Fitting an antibody Fv to a clostridial transcriptional regulator

A surface that mixes small side chains and exposed backbone with charged groups poses a double problem: a binder must fit closely against it while compensating the polar atoms it shields from water. The site studied here, on a predicted transcriptional regulator from Clostridia, was such a surface. All structures and effects on binding were computational judgments, not measurements.

Target sequence: MISYKPLFETMSAKGITSYALFKKGFPKATYYSIRKGNSVSTNTINQLCKILKCSVSDIIEYVEDEE

Starting antibody Fv: VH: QVQLVQSGAEVKKPGSSVKVSCKASGGTFKYAATSWVRQAPGQGLEWMGRIIPIFGETNYAQKFQGRVTITADKSTSTAYMELSSLRSEDTAVYYCARISFREDDYNGVYYLTVWGQGTAVTVSS VL: DIQMTQSPSSLSASVGDRVTITCRASQSIDTRLSWYQQKPGKAPKLLIYAASSLQSGVPSRFSGSGSGTDFTLTITSLQPEDFATYYCQQGANEILTFGQGTKVEIK

This is the structural model for those sequences.
């Protein structure tokens, strides 16, 4: 599965609140959709990397499902 | 339950440098910001700076800008603080601490949750 | 850097007393203030974060209040283990600063 855990760790480490993301133009609805675990477009990942000045691996990761 | 273990006490001469280590165990290191705080004998706490290991991002208190260098080694889960051009007033206990950041009602707050045991540095001729 | 001023610098109190320590920020920091306790020879210990949130494992006799520039730490019934030095710390941005400390001594 694809996890957004890196996104939240990156935001916490850099001291970026959800409010700060919104002020930089990131849509509220998209952010809360991410919080619910919903998939997003690669354009959304691109926007997060640009705002947070990080790589894709700092936004999402693949986590193997347990058998 | 992160534990922070610091290197041992040091005695240094004026004009030299000191490099104190802080090894993290029992938790994640990669995104965890590490801060350095010192305390001169009988004095209060002075925040020196911090690093985010994965990004190599640092921030320093104005007082220490130009003399302090904070680094991290992800492979050993260790942060380092180097203070150069030592003077007798740099005699202090140096602590590392894990910075936490919490979003609460759109506010973000930084605070220090886990502390190392401290490293005594004495600067004398 | 945001300056933090604590008051008083020291105080003497007896077991069972109510103790109040104040902290003032040089500019508004909303609720982004934390309180620490330090005993001699030990690292500081977090008591309160975000002005009023009690850290896990801290006794309920400790409380914090305030917002903007003026903050208060209160100990409602001082215990023998509470004789220590207390520090406030602003965490409003990536450059942290501490108050100068308040030493609570046995009367």
């Amino acid at each position: 599965m694809i996890s957004y855990k890196p996104l939240f760790e990156t935001m916490s480490a850099k001291g970026i609140t959800s409010y700060a993301l919104f002020k930089k133009g990131f849509p509220k609805a998209t952010y809360y959709s991410i919080r619910k675990g919903n998939s997003v477009s690669t354009n959304t990942i691109n926007q997060l990397c640009k705002i947070l000045k990080c790589s894709v691996s700092d936004i999402i990761e693949y986590v193997e499902d347990e058998e | 339950q992160v534990q922070l273990v610091q290197s041992g006490a040091e005695v240094k001469k004026p004009g030299s440098s000191v490099k104190v280590s802080c090894k993290a165990s029992g938790g994640t290191f990669k995104y965890a910001a590490t801060s350095w705080v010192r305390q001169a004998p009988g004095q209060g706490l002075e925040w020196m700076g911090r690093i985010i290991p994965i990004f190599g991002e640092t921030n320093y208190a104005q007082k220490f800008q130009g003399r302090v260098t904070i680094t991290a080694d992800k492979s050993t889960s260790t942060a380092y603080m180097e203070l150069s051009s030592l003077r007798s007033e740099d005699t202090a206990v140096y602590y590392c601490a894990r910075i936490s950041f919490r979003e609460d009602d759109y506010n973000g707050v930084y605070y220090l949750t886990v502390w190392g045991q401290g490293t005594a540095v004495t600067v004398s001729s | 850097d945001i300056q933090m001023t604590q008051s008083p610098s020291s105080l003497s109190a007896s077991v069972g007393d109510r103790v109040t320590i104040t902290c003032r920020a040089s500019q508004s920091i909303d609720t982004r203030l934390s309180w620490y306790q330090q005993k001699p020879g030990k690292a500081p210990k977090l008591l309160i974060y975000a002005a009023s949130s009690l850290q896990s494992g801290v006794p309920s006799r400790f409380s914090g209040s305030g917002s903007g520039t003026d903050f208060t730490l209160t100990i409602t019934s001082l215990q023998p283990e509470d004789f220590a030095t207390y520090y406030c710390q602003q965490g409003a941005n990536e450059i942290l600063t501490f108050g100068q400390g308040t030493k609570v001594e046995i009367k």

Residues were numbered sequentially along each chain, not by an antibody convention. Each variant was made from the working design, the best so far.

The first variant was heavy F55->S/F101->V/Y106->F. Heavy F55 had rested against target T10, K14, C54 and D58, heavy F101 against target S12, G15 and T17, and heavy Y106 against target Y19. The predicted effect was to weaken binding greatly. No reliable complex emerged, perhaps because serine and valine covered much less surface than the rings had.

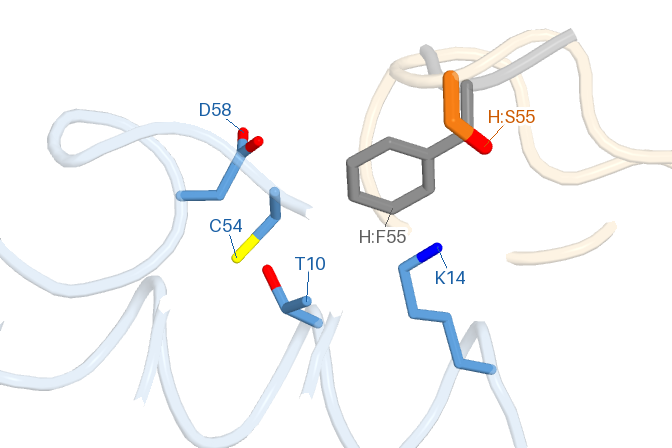
Heavy F55->S beside target T10, K14, C54 and D58, with the old side chain gray, the new one orange and target residues blue. Throughout, dashed lines are the polar contacts of just the one model drawn; the text counts only contacts that most of the models share.

In heavy E57->H/N107->L, the glutamate had formed a salt bridge with target K14, and the asparagine had grazed target T17. Predicted recognition was far poorer. The binding geometry was uncertain, but histidine, being mostly neutral, probably could not replace the charge pair.

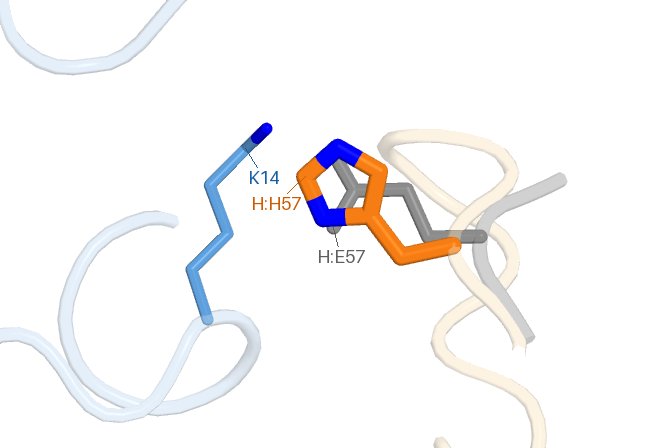
Heavy E57->H near target K14, overlaid on the earlier pose.

Heavy T34->I/P53->V/Y106->E changed two residues without steady contacts and the ring against target Y19. Following these replacements, the target was expected to be bound far worse than by the working design. No dependable pose resulted; losing either the ring or a loop-shaping proline could have been responsible.

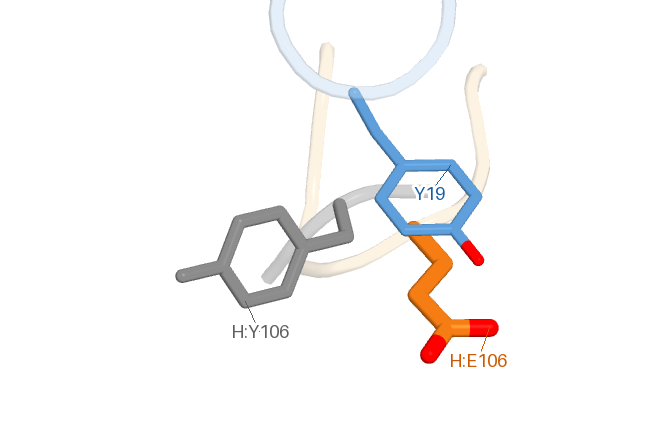
Heavy Y106->E beside target Y19.

Heavy I54->Y/F55->L/Y110->V altered a marginal contact with target D58, the neighboring phenylalanine, and a tyrosine lying on target G15. Together they sharply weakened predicted binding. The Fv could not be placed reliably, possibly because rearranging so much bulk spoiled the fit.

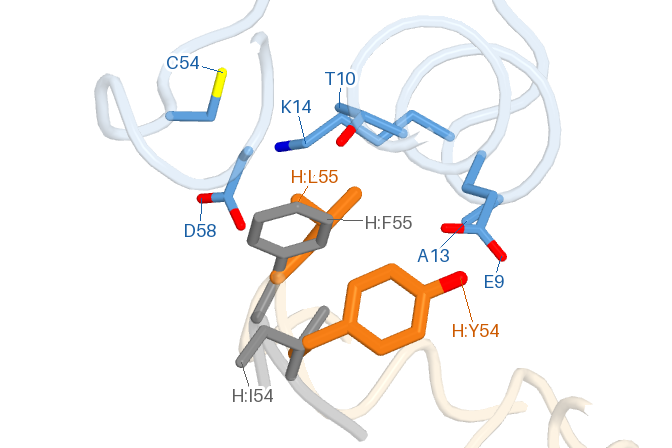
Heavy I54->Y/F55->L near target T10, K14, C54 and D58, overlaid on the earlier pose.

Heavy F55->Y/E57->L/Y106->T changed residues touching target C54, K14 and Y19, respectively. Modelled recognition was much poorer, with no settled pose. Leucine could not form the salt bridge, so the result did not reveal whether heavy position 55 tolerated an added hydroxyl.

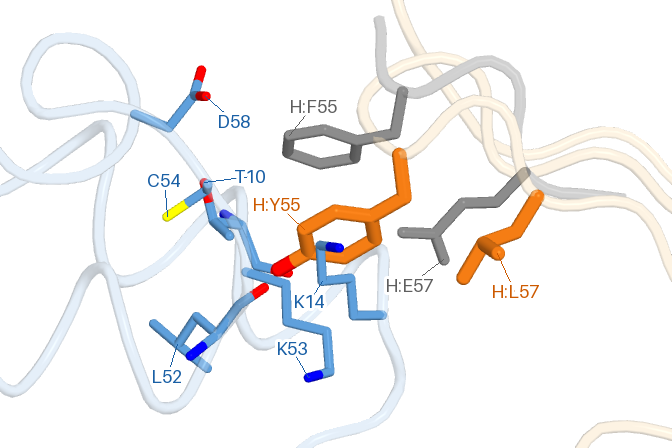
Heavy F55->Y/E57->L near target T10, K14, C54 and D58, overlaid on the earlier pose.

Heavy F55->E/F101->Y replaced the rings beside target D58 and G15. The target was then predicted to be bound far worse. The complex was poorly defined, though a carboxylate near target D58 would plausibly have traded packing for repulsion.

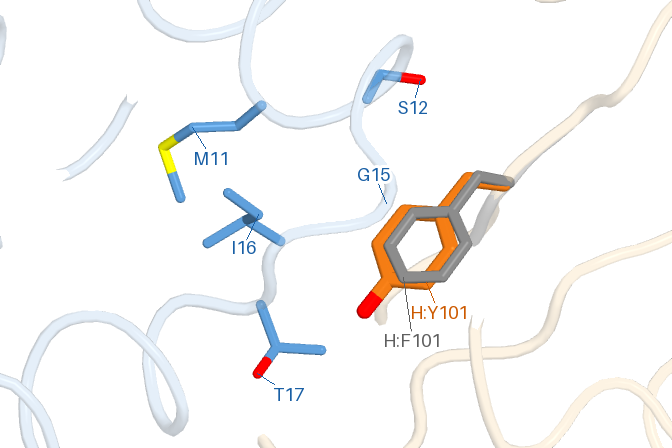
Heavy F101->Y beside target S12, G15 and T17.

Heavy Y31->Q/R50->M/E57->R came next. The tyrosine had lain against target E9, T10 and D58, hydrogen-bonding to the last; the arginine had brushed target A13, and the glutamate had paired with target K14. The computed effect was a large loss of binding. No trustworthy pose remained, and both the missing ring and a positive charge facing lysine were plausible causes.

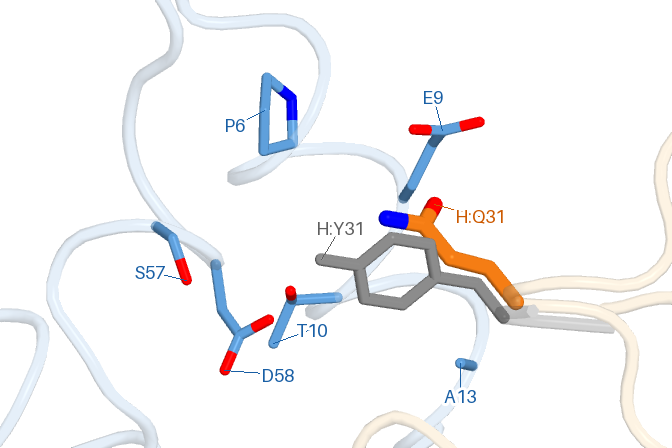
Heavy Y31->Q near target E9, T10 and D58, overlaid on the earlier pose.

In heavy N107->L/Y111->F with light S53->T, only the asparagine had reached the target, faintly, at T17. Predicted recognition was better, and this became the working design. The leucine also just grazed target T17, while heavy I52 lost its contact with target K14, so the contacts did not explain the gain. Heavy E57->H now seemed the likelier culprit in the second variant.

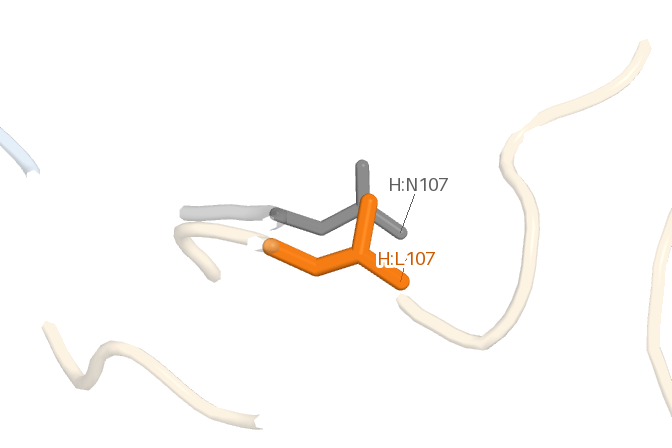
Heavy N107->L, with no target residue close enough to draw.

Heavy T28->S/D104->L changed two residues lacking steady contacts. The target was expected to be bound about as well as by the working design, which was retained. The serine brushed target E9 and heavy I52 regained target K14, but a backbone hydrogen bond between heavy F101 and target S12 disappeared. These small shifts may have cancelled.

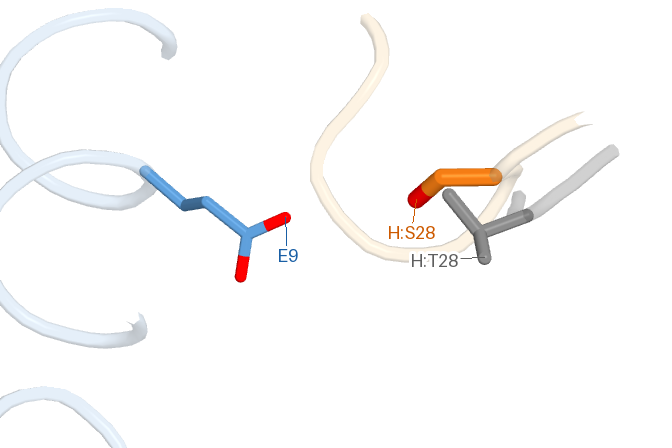
Heavy T28->S beside target E9.

Heavy Y31->H/E103->L replaced the tyrosine bonded to target D58 and a glutamate that had lain along target T17 and S18, hydrogen-bonding to that serine's backbone and side chain. This greatly weakened predicted binding. The pose was unresolved, but leucine's side chain cannot accept hydrogen bonds, which probably contributed.

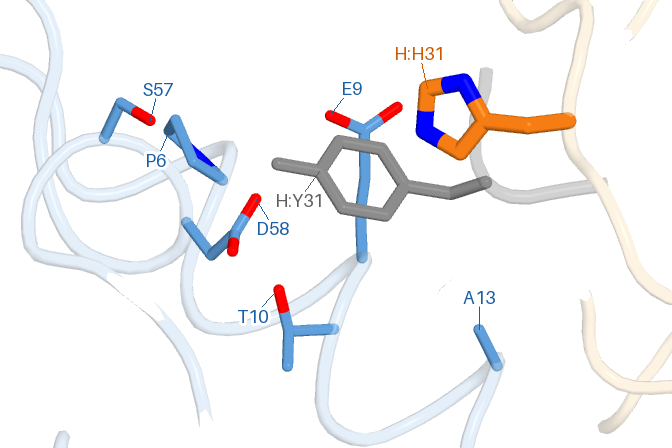
Heavy Y31->H near target E9, T10 and D58, overlaid on the earlier pose.

In heavy R102->I/Y106->G/F111->Y/T113->D, only the original tyrosine had held a steady contact, with target Y19. Computed recognition was poorer. The complex persisted, with glycine merely skimming target T17 and Y19, suggesting that the ring was useful but not essential for docking.

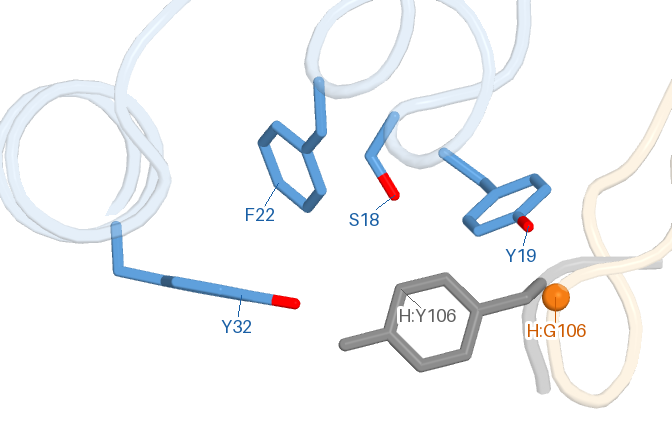
Heavy Y106->G near target S18, Y19, F22 and Y32.

Heavy R50->K/F55->S/E57->Q/F101->V altered the faint contact with target A13, both interface phenylalanines and the partner of target K14. Afterward, the target was predicted to be held far more weakly. No consistent pose was found, presumably because ring packing and charge pairing were removed together.

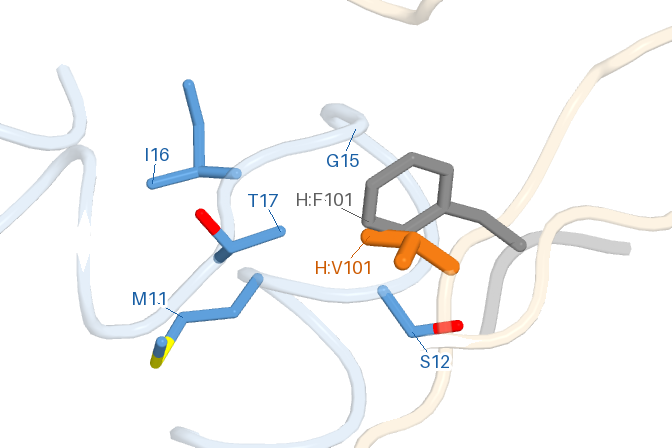
Heavy F101->V beside target S12, G15 and T17.

Heavy I52->V/L107->S shortened one residue resting on target A13 and another grazing target T17. The modelled effect was to weaken binding severely. The arrangement was uncertain; lost nonpolar bulk may have mattered at either position.

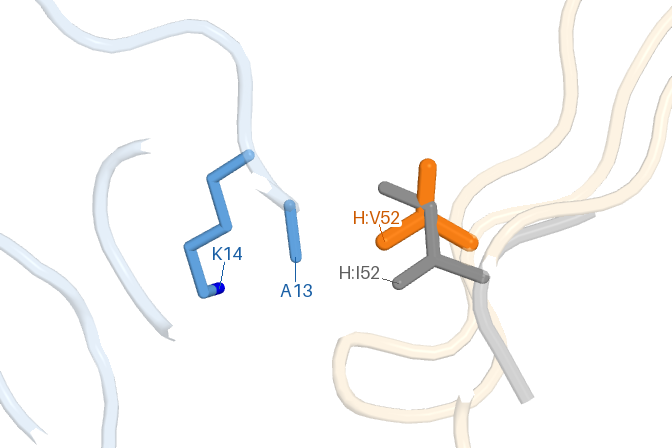
Heavy I52->V near target A13 and K14, overlaid on the earlier pose.

Heavy E57->A/Y110->N replaced the salt-bridging glutamate and a tyrosine by then only brushing target K14 and G15. Predicted recognition was far poorer, without a credible pose. Every variant lacking heavy E57 had fared similarly, implicating its charge, although none changed it alone.

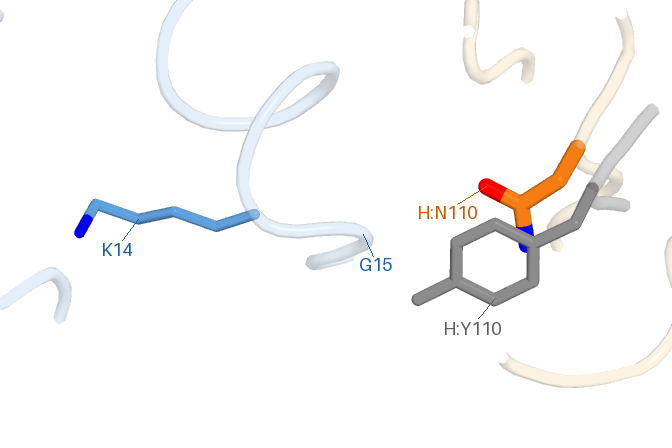
Heavy Y110->N beside target K14 and G15.

Heavy A33->V/I99->V/R102->I/D105->K involved no residue in steady contact. Following these replacements, the target was expected to be bound far better, and all four entered the working design. Heavy V33 now pressed against target A13, while the other three made no steady contact. Its added methyl groups may have filled a gap, though the others could have helped by shaping heavy CDR3.

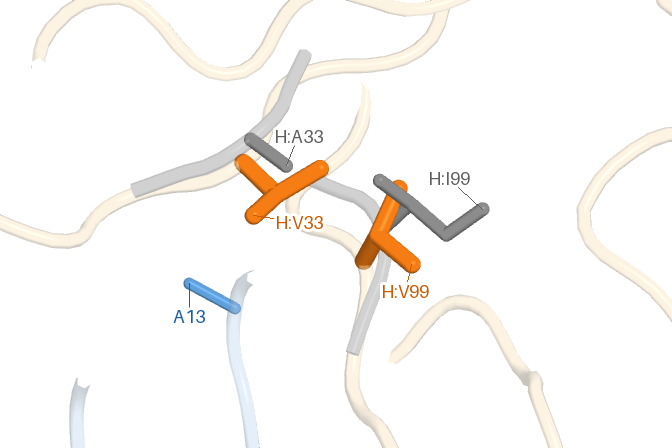
Heavy A33->V/I99->V with target A13.

Heavy Y31->F/F101->H/Y110->S changed the hydrogen-bond partner of target D58, the ring spanning target S12, G15, I16 and T17, and the tyrosine skirting target K14 and G15. Together they greatly reduced predicted binding. No reliable geometry emerged; the missing hydroxyl at heavy 31 and the smaller, more polar ring at heavy 101 were both possible causes.

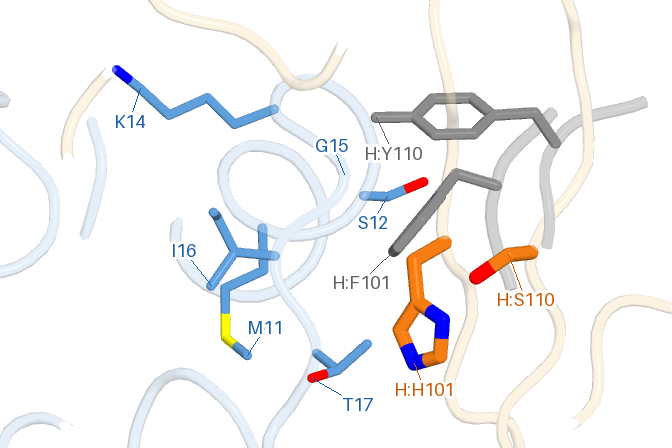
Heavy F101->H/Y110->S near target S12, K14, G15, I16 and T17.

In heavy T28->R/K30->R/E103->Y, the threonine had grazed target E9, the lysine had lacked steady contacts, and the glutamate had hydrogen-bonded to target S18. Modelled recognition was far poorer. Heavy R28 formed salt bridges with target E9 and E61 but approached the like charge of target K5, while heavy R30 paired with target D58. Heavy Y103 still lay along target T17 and S18 but hydrogen-bonded to target Y31 instead. The new salt bridges apparently could not offset the repulsion and the lost bonds to serine.

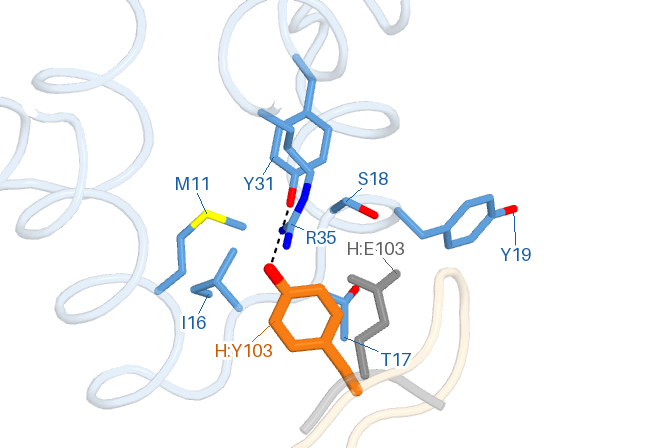
Heavy E103->Y near target T17, S18 and Y31.

Heavy T34->I/S100->T changed two residues with no steady hold on the target. The target was predicted to be bound better than by the working design, and both were kept. Neither gained a contact, so any benefit was presumably indirect, perhaps through loop support. Heavy T34->I was therefore unlikely to have caused the third variant's loss by itself.

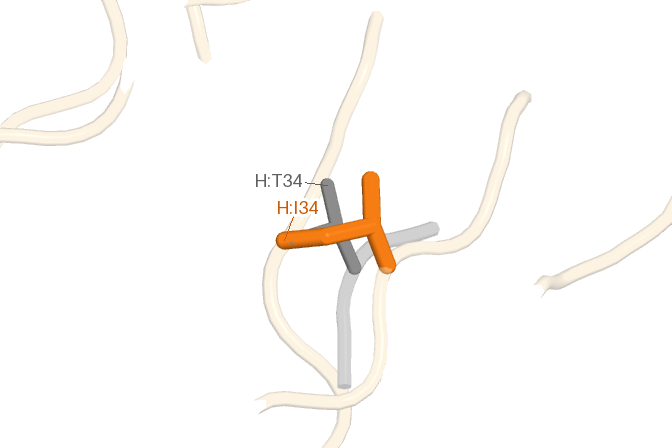
Heavy T34->I, with no target residue close enough to draw.

The best design thus carried heavy A33->V/T34->I/I99->V/S100->T/R102->I/D105->K/N107->L/Y111->F and light S53->T. It had a confidently modelled interface and was predicted to bind far better than the starting Fv.

Final sequence: VH: QVQLVQSGAEVKKPGSSVKVSCKASGGTFKYAVISWVRQAPGQGLEWMGRIIPIFGETNYAQKFQGRVTITADKSTSTAYMELSSLRSEDTAVYYCARVTFIEDKYLGVYFLTVWGQGTAVTVSS VL: DIQMTQSPSSLSASVGDRVTITCRASQSIDTRLSWYQQKPGKAPKLLIYAASTLQSGVPSRFSGSGSGTDFTLTITSLQPEDFATYYCQQGANEILTFGQGTKVEIK

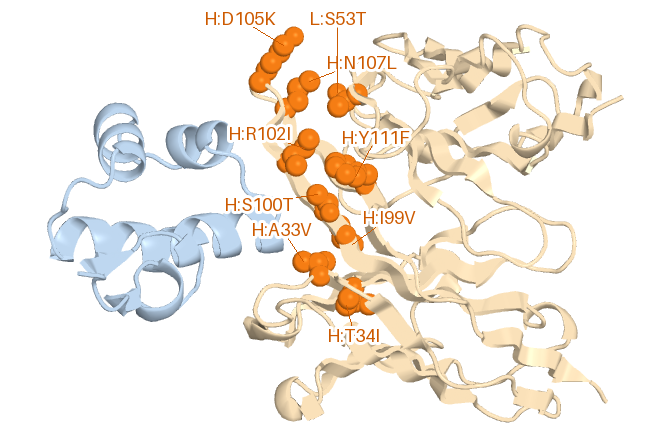
The final complex, with the target pale blue, the binder pale orange and side chains differing from the start as orange spheres.

The predictions favored an interface carried by the heavy chain, although no replacement was tested alone. Aromatic rings supplied the broad contacts: heavy Y31 with its hydroxyl available to target D58, heavy F55 across target T10, K14, C54 and D58, and heavy F101 over target S12 and G15 through T17. Carboxylates met the polar groups, heavy E57 pairing with target K14 and heavy E103 accepting hydrogen bonds from target S18. Branched nonpolar side chains, heavy V33 and I52, suited target A13. The predictions disfavored shrinking those rings or making them more polar, removing either carboxylate, and relying on peripheral salt bridges as compensation. They favored keeping these contacts while making mostly nonpolar adjustments around them.